The target is a lipocalin-like domain-containing protein from Mycobacterium.

Target sequence: MEHGSVPAVEDLCGVWVRRSLEWADGRSDTTTRVTWLQGGQWFVDLRLPAVDTPQSELAAFAGRLVQSGSASAEFTWQRIVDWSPDSPPDVGRLRWEGDLLIEDGVLQPYREVWMRAERHRPDASATALLRNGAGRDVVLLRSAGFFGYAVGRTPDPNADGSDCSDCSDCSDCEVSLGAIHDGRWRIDSSTRNETADTPIYLQFNETHTQLTVTAAPDRACLLSGDWRVVGITGDASLLQTHEE

Starting minibinder: VEYEEELVEVTLVGSDGDVDPDDVDARIDIVLDFFLPDASFLDIGEYVDETFYIFVDDDDDDDPAQYEVRIRVERV

The two are predicted to dock like this:
Amino acid sequence: MEHGSVPAVEDLCGVWVRRSLEWADGRSDTTTRVTWLQGGQWFVDLRLPAVDTPQSELAAFAGRLVQSGSASAEFTWQRIVDWSPDSPPDVGRLRWEGDLLIEDGVLQPYREVWMRAERHRPDASATALLRNGAGRDVVLLRSAGFFGYAVGRTPDPNADGSDCSDCSDCSDCEVSLGAIHDGRWRIDSSTRNETADTPIYLQFNETHTQLTVTAAPDRACLLSGDWRVVGITGDASLLQTHEE
Amino acid sequence: VEYEEELVEVTLVGSDGDVDPDDVDARIDIVLDFFLPDASFLDIGEYVDETFYIFVDDDDDDDPAQYEVRIRVERV
């Protein structure tokens, strides 16, 4: 894509790894491991900096990717669950450069270069919106053999005009990514160190109004427990464990 | 639901009508509250849409009621 052609959202499905971040003033970030999972219009973005980074400095979020108009280069990562509550809107201009995806910040003067690690079909994805009685919201996304989720607090609709859940306490929030092998779901990386390498089992009730997630050990991830299904996009069977 | 710069349309498809409409409306309201695409970054007259499936229990019936909810948000 030598002339900087513009992607459509469906062209972005898959796994993206950030190659570089550069700011207009010459600063760069070459140590943060950034993974972006896209399925349909939904995403999970997990940013794990080098060792010894405080939890309060982590960045991770999940939500919906919105293209600003037909063939527009402007995209907004509309965050529904956000680890970094005071972040400005995430708006970037996207274009192809060969197999690389170039993101130029709209509200901030940066450039990110993304490498595609996996290409997925849009119809190989499903997303569930989940809520529990303890005031937590979840975006749970599967795309092909990969999954991701974000757990956050339900925003107060009267006190917070934001339609994005945020986290004021690391113990209440989590963003995680993982893979599915032979029907077995396993978390690979997370904003919570103890959550990495955790297997999980997902099962809907008979009415599909509840999703039960079992983790081993039981408290290894915030997704463990019973969740009311707010809604599902895509094929719900993709979000259930099918061991072979 | 109408906003100054947005027109929001919600269409319910595939309802069998066996459940309390107030329970269905409550589920739709939560979907909108949890997830409402921001149309302010769109060109005037363009839209985004999404289809969700919600499942509502019927106390008198073993079969779950599945509703297809189509949400469309247009920049006006």

Every structure and outcome here is a computational prediction, not a measurement.

## Candidate 1

V31Q, F35W and F41L give a far lower predicted affinity than the starting design. Originally, binder Val31 touches target Val230, binder Phe35 meets target Trp42 and Arg64, and binder Phe41 lies on target Thr76 and Val91. Changing their polarity or size may spoil the fit, but the candidate cannot be placed reliably.

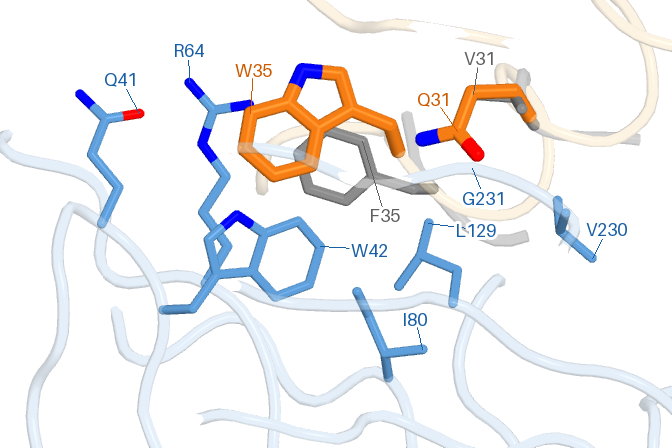
F35W and V31Q overlaid on the earlier pose, with old side chains gray, new ones orange, and target residues, including Trp42, Arg64 and Val230, blue. Throughout, dashed lines are the polar contacts of just the one model drawn; only those that persist from model to model count as bonds in the text.

## Candidate 2

F34W, F35K and V56I are predicted to destabilize the complex greatly. In the current lead, Phe34 nestles among target Ile80, Leu129, Val139 and Val230, while binder Val56 only grazes the target. The new pose is uncertain, but enlarging Phe34 and putting a charge beside it plausibly disrupts nonpolar packing.

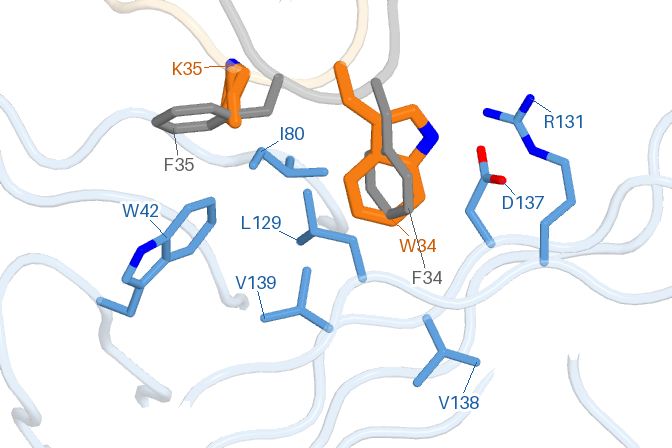
F34W and F35K, with target Trp42, Ile80, Leu129 and Val139.

## Candidate 3

With V31S, F41N and Y53L, predicted affinity is much lower, so the starting design remains the current lead. No dependable pose emerges. Binder Tyr53 bonds to target Ile232 through its backbone, which leucine could also do, so suspicion falls more on the smaller, polar replacements for binder Val31 and Phe41.

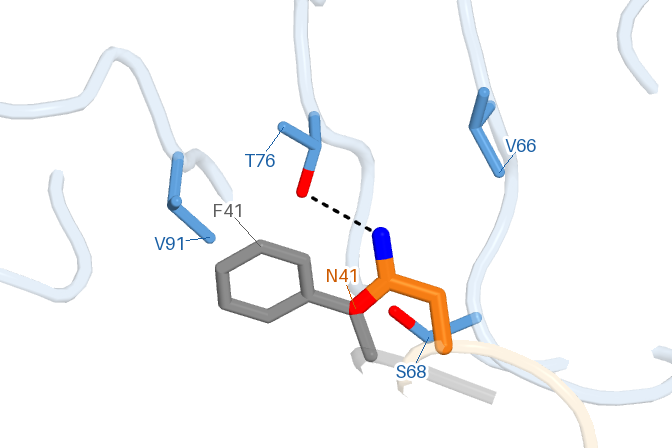
F41N, with target Val66, Ser68, Thr76 and Val91.

## Candidate 4

I30E, D38A and Y53T raise predicted affinity and are carried forward. On the binder's helix, Glu30 exchanges isoleucine's contact with target Val230 for a salt bridge to target Arg228. This may also offset repulsion between that arginine and binder Arg27. Binder Ala38 rests against target Gln78 in place of a backbone hydrogen bond, and binder Thr53 preserves the backbone pairing with target Ile232.

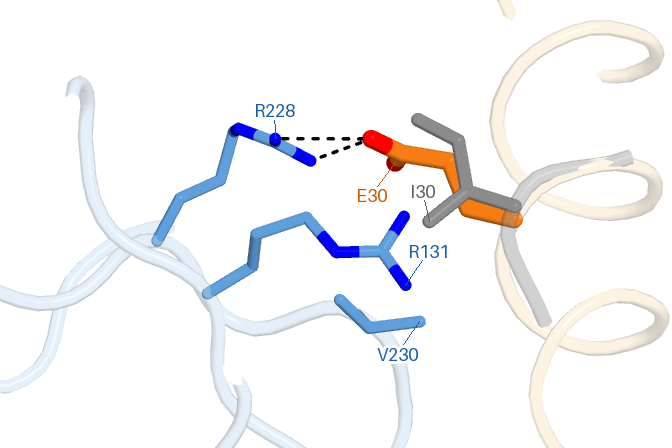
I30E, with target Arg131, Arg228 and Val230.

## Candidate 5

V31L and E50N are predicted to stabilize the complex, and both join the current lead. Binder Leu31 keeps the contact with target Val230 using a larger nonpolar side chain. Binder Asn50 gives up glutamate's salt bridge to target Arg64 and hydrogen bonds to target Gln41 and Thr233, instead touching and hydrogen-bonding to Arg64. That salt bridge appears dispensable.

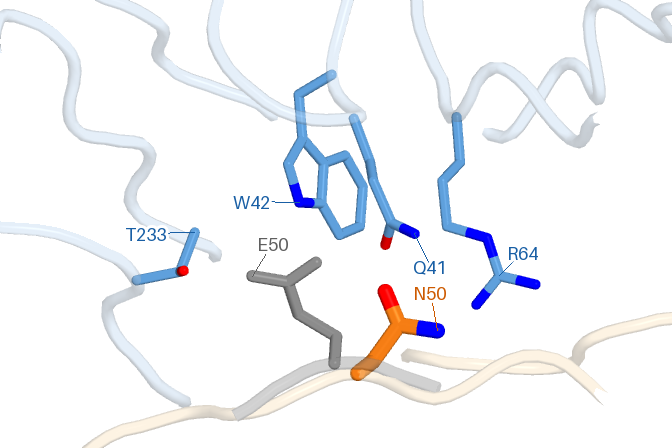
E50N, with target Gln41, Trp42, Arg64 and Thr233.

## Candidate 6

After V48N, D49E and F55Y, predicted affinity is higher, and the edits are kept. Binder Asn48 hydrogen-bonds to target Gln41 and Arg64, which valine only brushed, so an amide may suit this polar spot. The backbone of binder Glu49 also bonds to Gln41, while binder Tyr55 stays against target His208.

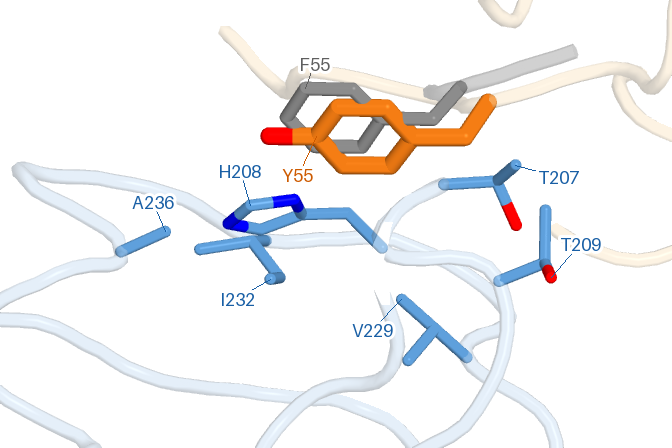
F55Y, with target His208, Thr209 and Ile232.

## Candidate 7

L36Y, D43E and F52L lower predicted affinity. Binder Leu52 still reaches target Leu129, Ile232 and Thr233, but loses phenylalanine's aromatic contact with target Trp42. Binder Glu43 lets go of target Ser68, and binder Tyr36 trades a backbone hydrogen bond to target Gln78 for contact with target Asp163. Any of these losses could matter.

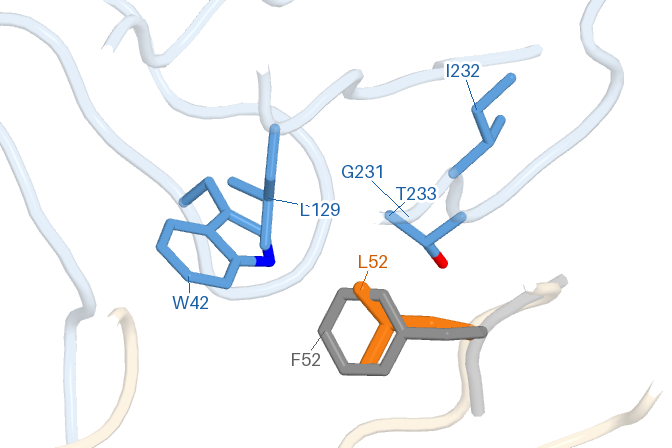
F52L, with target Trp42, Leu129, Ile232 and Thr233.

## Candidate 8

L31M, E46Q and N50D are predicted to destabilize the complex severely. Binder Met31 still meets target Val230. Binder Gln46 moves from target Gly69 and Ser70 to Val66 and Ser68, where binder Phe41 and Leu42 lose contacts, perhaps through competition. Binder Asp50 restores a salt bridge to target Arg64, showing that an added charge pair does not guarantee a gain.

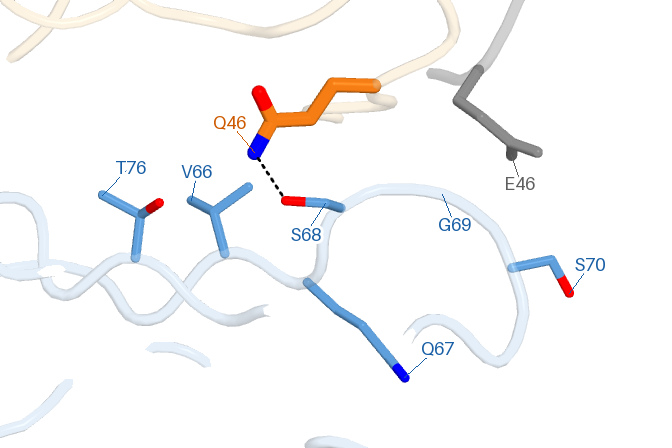
E46Q, with target Val66, Ser68, Gly69 and Ser70.

## Candidate 9

L36M, N48E and Y55W leave predicted affinity essentially unchanged, and the current lead stands. Binder Met36 adds packing against target Gln78 and Ile80, as does binder Trp55 against target Val229 and Ile232. Binder Glu48 forms a salt bridge with target Arg64, but hydrogen bonds to target Gln41 disappear. Gains and losses may cancel.

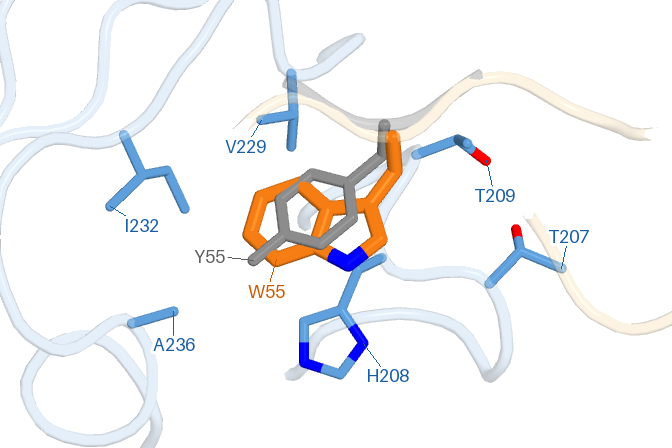
Y55W, with target His208, Val229 and Ile232.

## Candidate 10

N50I, D60E and P64T give higher predicted affinity, making this the current lead. Binder Ile50 replaces a hydrogen bond to target Gln41 with packing against target Trp42, Arg64 and Thr233. The tryptophan ring and arginine's hydrocarbon stem plausibly welcome a nonpolar neighbor. Binder Phe35 also gains contact with target Gln78 and Ile80. Binder Glu60 has no lasting target partner, and binder Thr64 touches target Thr207 as proline did.

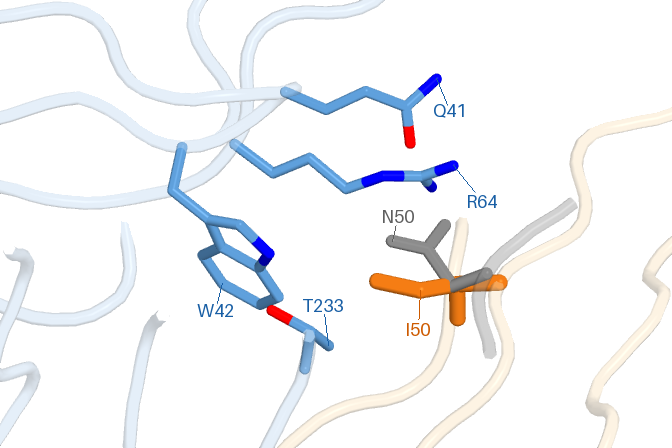
N50I, with target Gln41, Trp42, Arg64 and Thr233.

## Candidate 11

F35A, Y47S and F52M are predicted to destabilize the complex. Binder Phe35 spans target Trp42, Arg64, Gln78 and Ile80, whereas alanine scarcely reaches this patch and probably leaves a gap. Binder Met52 retains phenylalanine's partners and adds target Ile232. Binder position 47 makes no persistent target contact in either form.

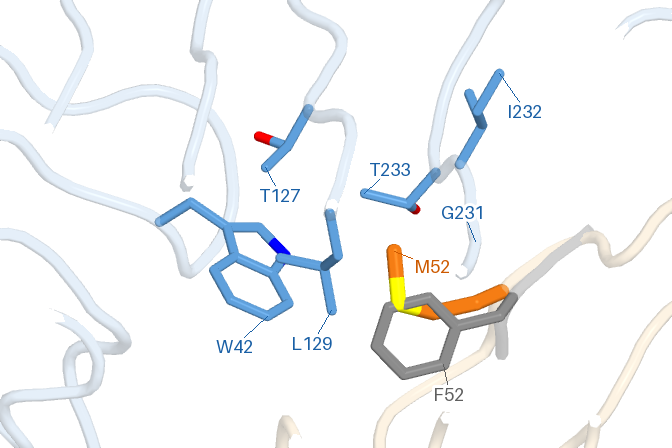
F52M, with target Trp42, Leu129 and Ile232.

## Candidate 12

With P21D, D43N and D57E, predicted affinity falls. Binder Glu57 keeps aspartate's hydrogen bonds to target Thr207 and Thr209, binder Asn43 only skims the target, and position 21 stays unengaged. These contacts do not explain the drop, although binder Phe35 loses its hold on target Gln78 and Ile80, which may contribute.

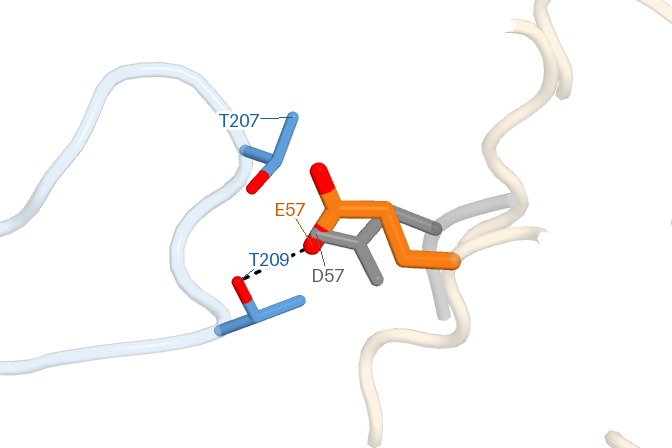
D57E, with target Thr207 and Thr209.

## Candidate 13

L7G, Y47S and F52M yield lower predicted affinity. Binder positions 7 and 47 have no stable target contacts before or after, and Met52 keeps phenylalanine's partners. Glycine may weaken the binder's own strand, and flexible methionine may fit target Trp42 less well than a flat ring. Binder Phe35 and Leu36 also lose contact with target Gln78.

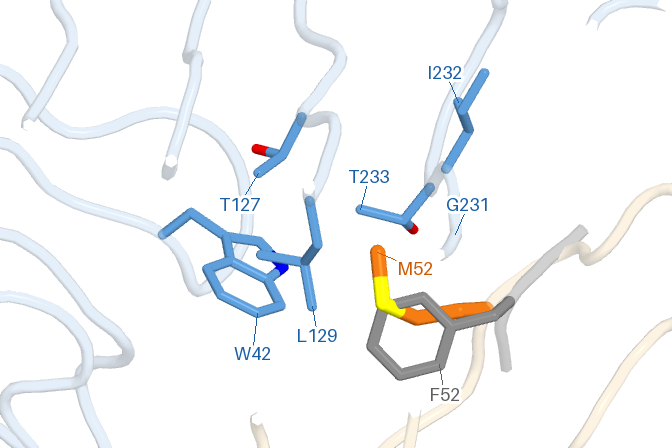
F52M, with target Trp42, Leu129, Gly231 and Thr233.

## Candidate 14

F35A and D57E together are predicted to destabilize the complex. Binder Glu57 still bonds to target Thr207 and Thr209, while binder Ala35 gives up the ring's broad packing for a faint touch on target Leu129. The missing ring is the likelier cause, though neither edit is tested alone.

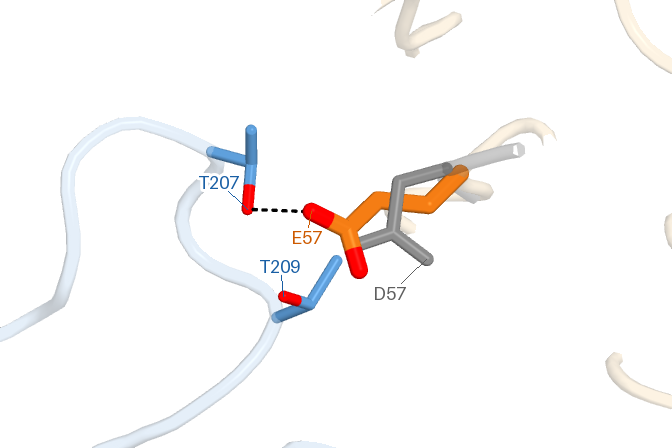
D57E, with target Thr207 and Thr209.

## Candidate 15

For F52M, D57E and D61T, predicted affinity is lower than the current lead's. Binder Glu57 bonds to target Thr207 but no longer to Thr209, and packs against neither, suggesting that the longer side chain fits this loop less reliably. Binder Met52 again keeps its neighbors without offering a ring, and binder position 61 remains without a regular target partner.

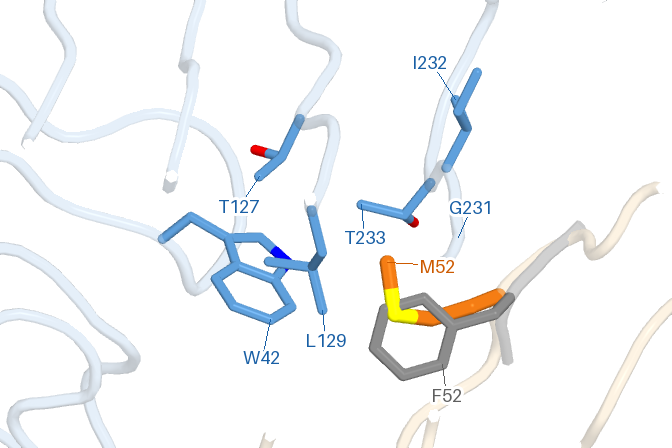
F52M, with target Trp42, Leu129, Ile232 and Thr233.

## The overall best design

Candidate 10 is the best overall, with far higher predicted affinity than the start. It carries I30E, V31L, D38A, V48N, D49E, E50I, Y53T, F55Y, D60E and P64T.

Final sequence: VEYEEELVEVTLVGSDGDVDPDDVDARIDELLDFFLPAASFLDIGEYNEITFTIYVDDDEDDDTAQYEVRIRVERV

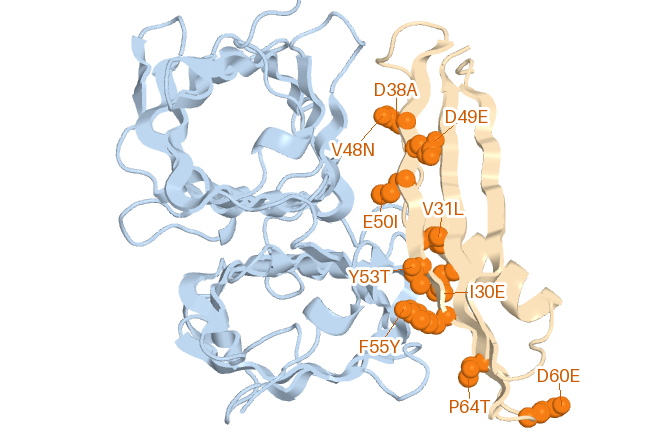
The whole final complex, with the target pale blue, the binder pale orange, and side chains that differ from the start as orange spheres.

## What the predictions favor

Because edits come in groups, preferences at single positions are inferences. The predictions favor a nonpolar center: binder Phe34, Phe35, Ile50 and Phe52 cover the target surface around Trp42, Arg64, Ile80 and Leu129. At its flanks, binder Leu31 meets target Val230, and binder Phe41 meets target Val66, Ser68 and Thr76.

Around this center, they favor acidic binder residues, Glu30 and Asp33, facing the target's Arg131 and Arg228 patch. Along the binder's strand, they favor backbone pairing from position 53 to target Ile232, an aromatic ring at 55 against target His208, and a short aspartate at 57 for target Thr207 and Thr209.

They argue against replacing the binder's interface phenylalanines at 34, 35, 41 and 52, making position 31 polar, lengthening Asp57, or putting an acid at 50 merely to pair with target Arg64.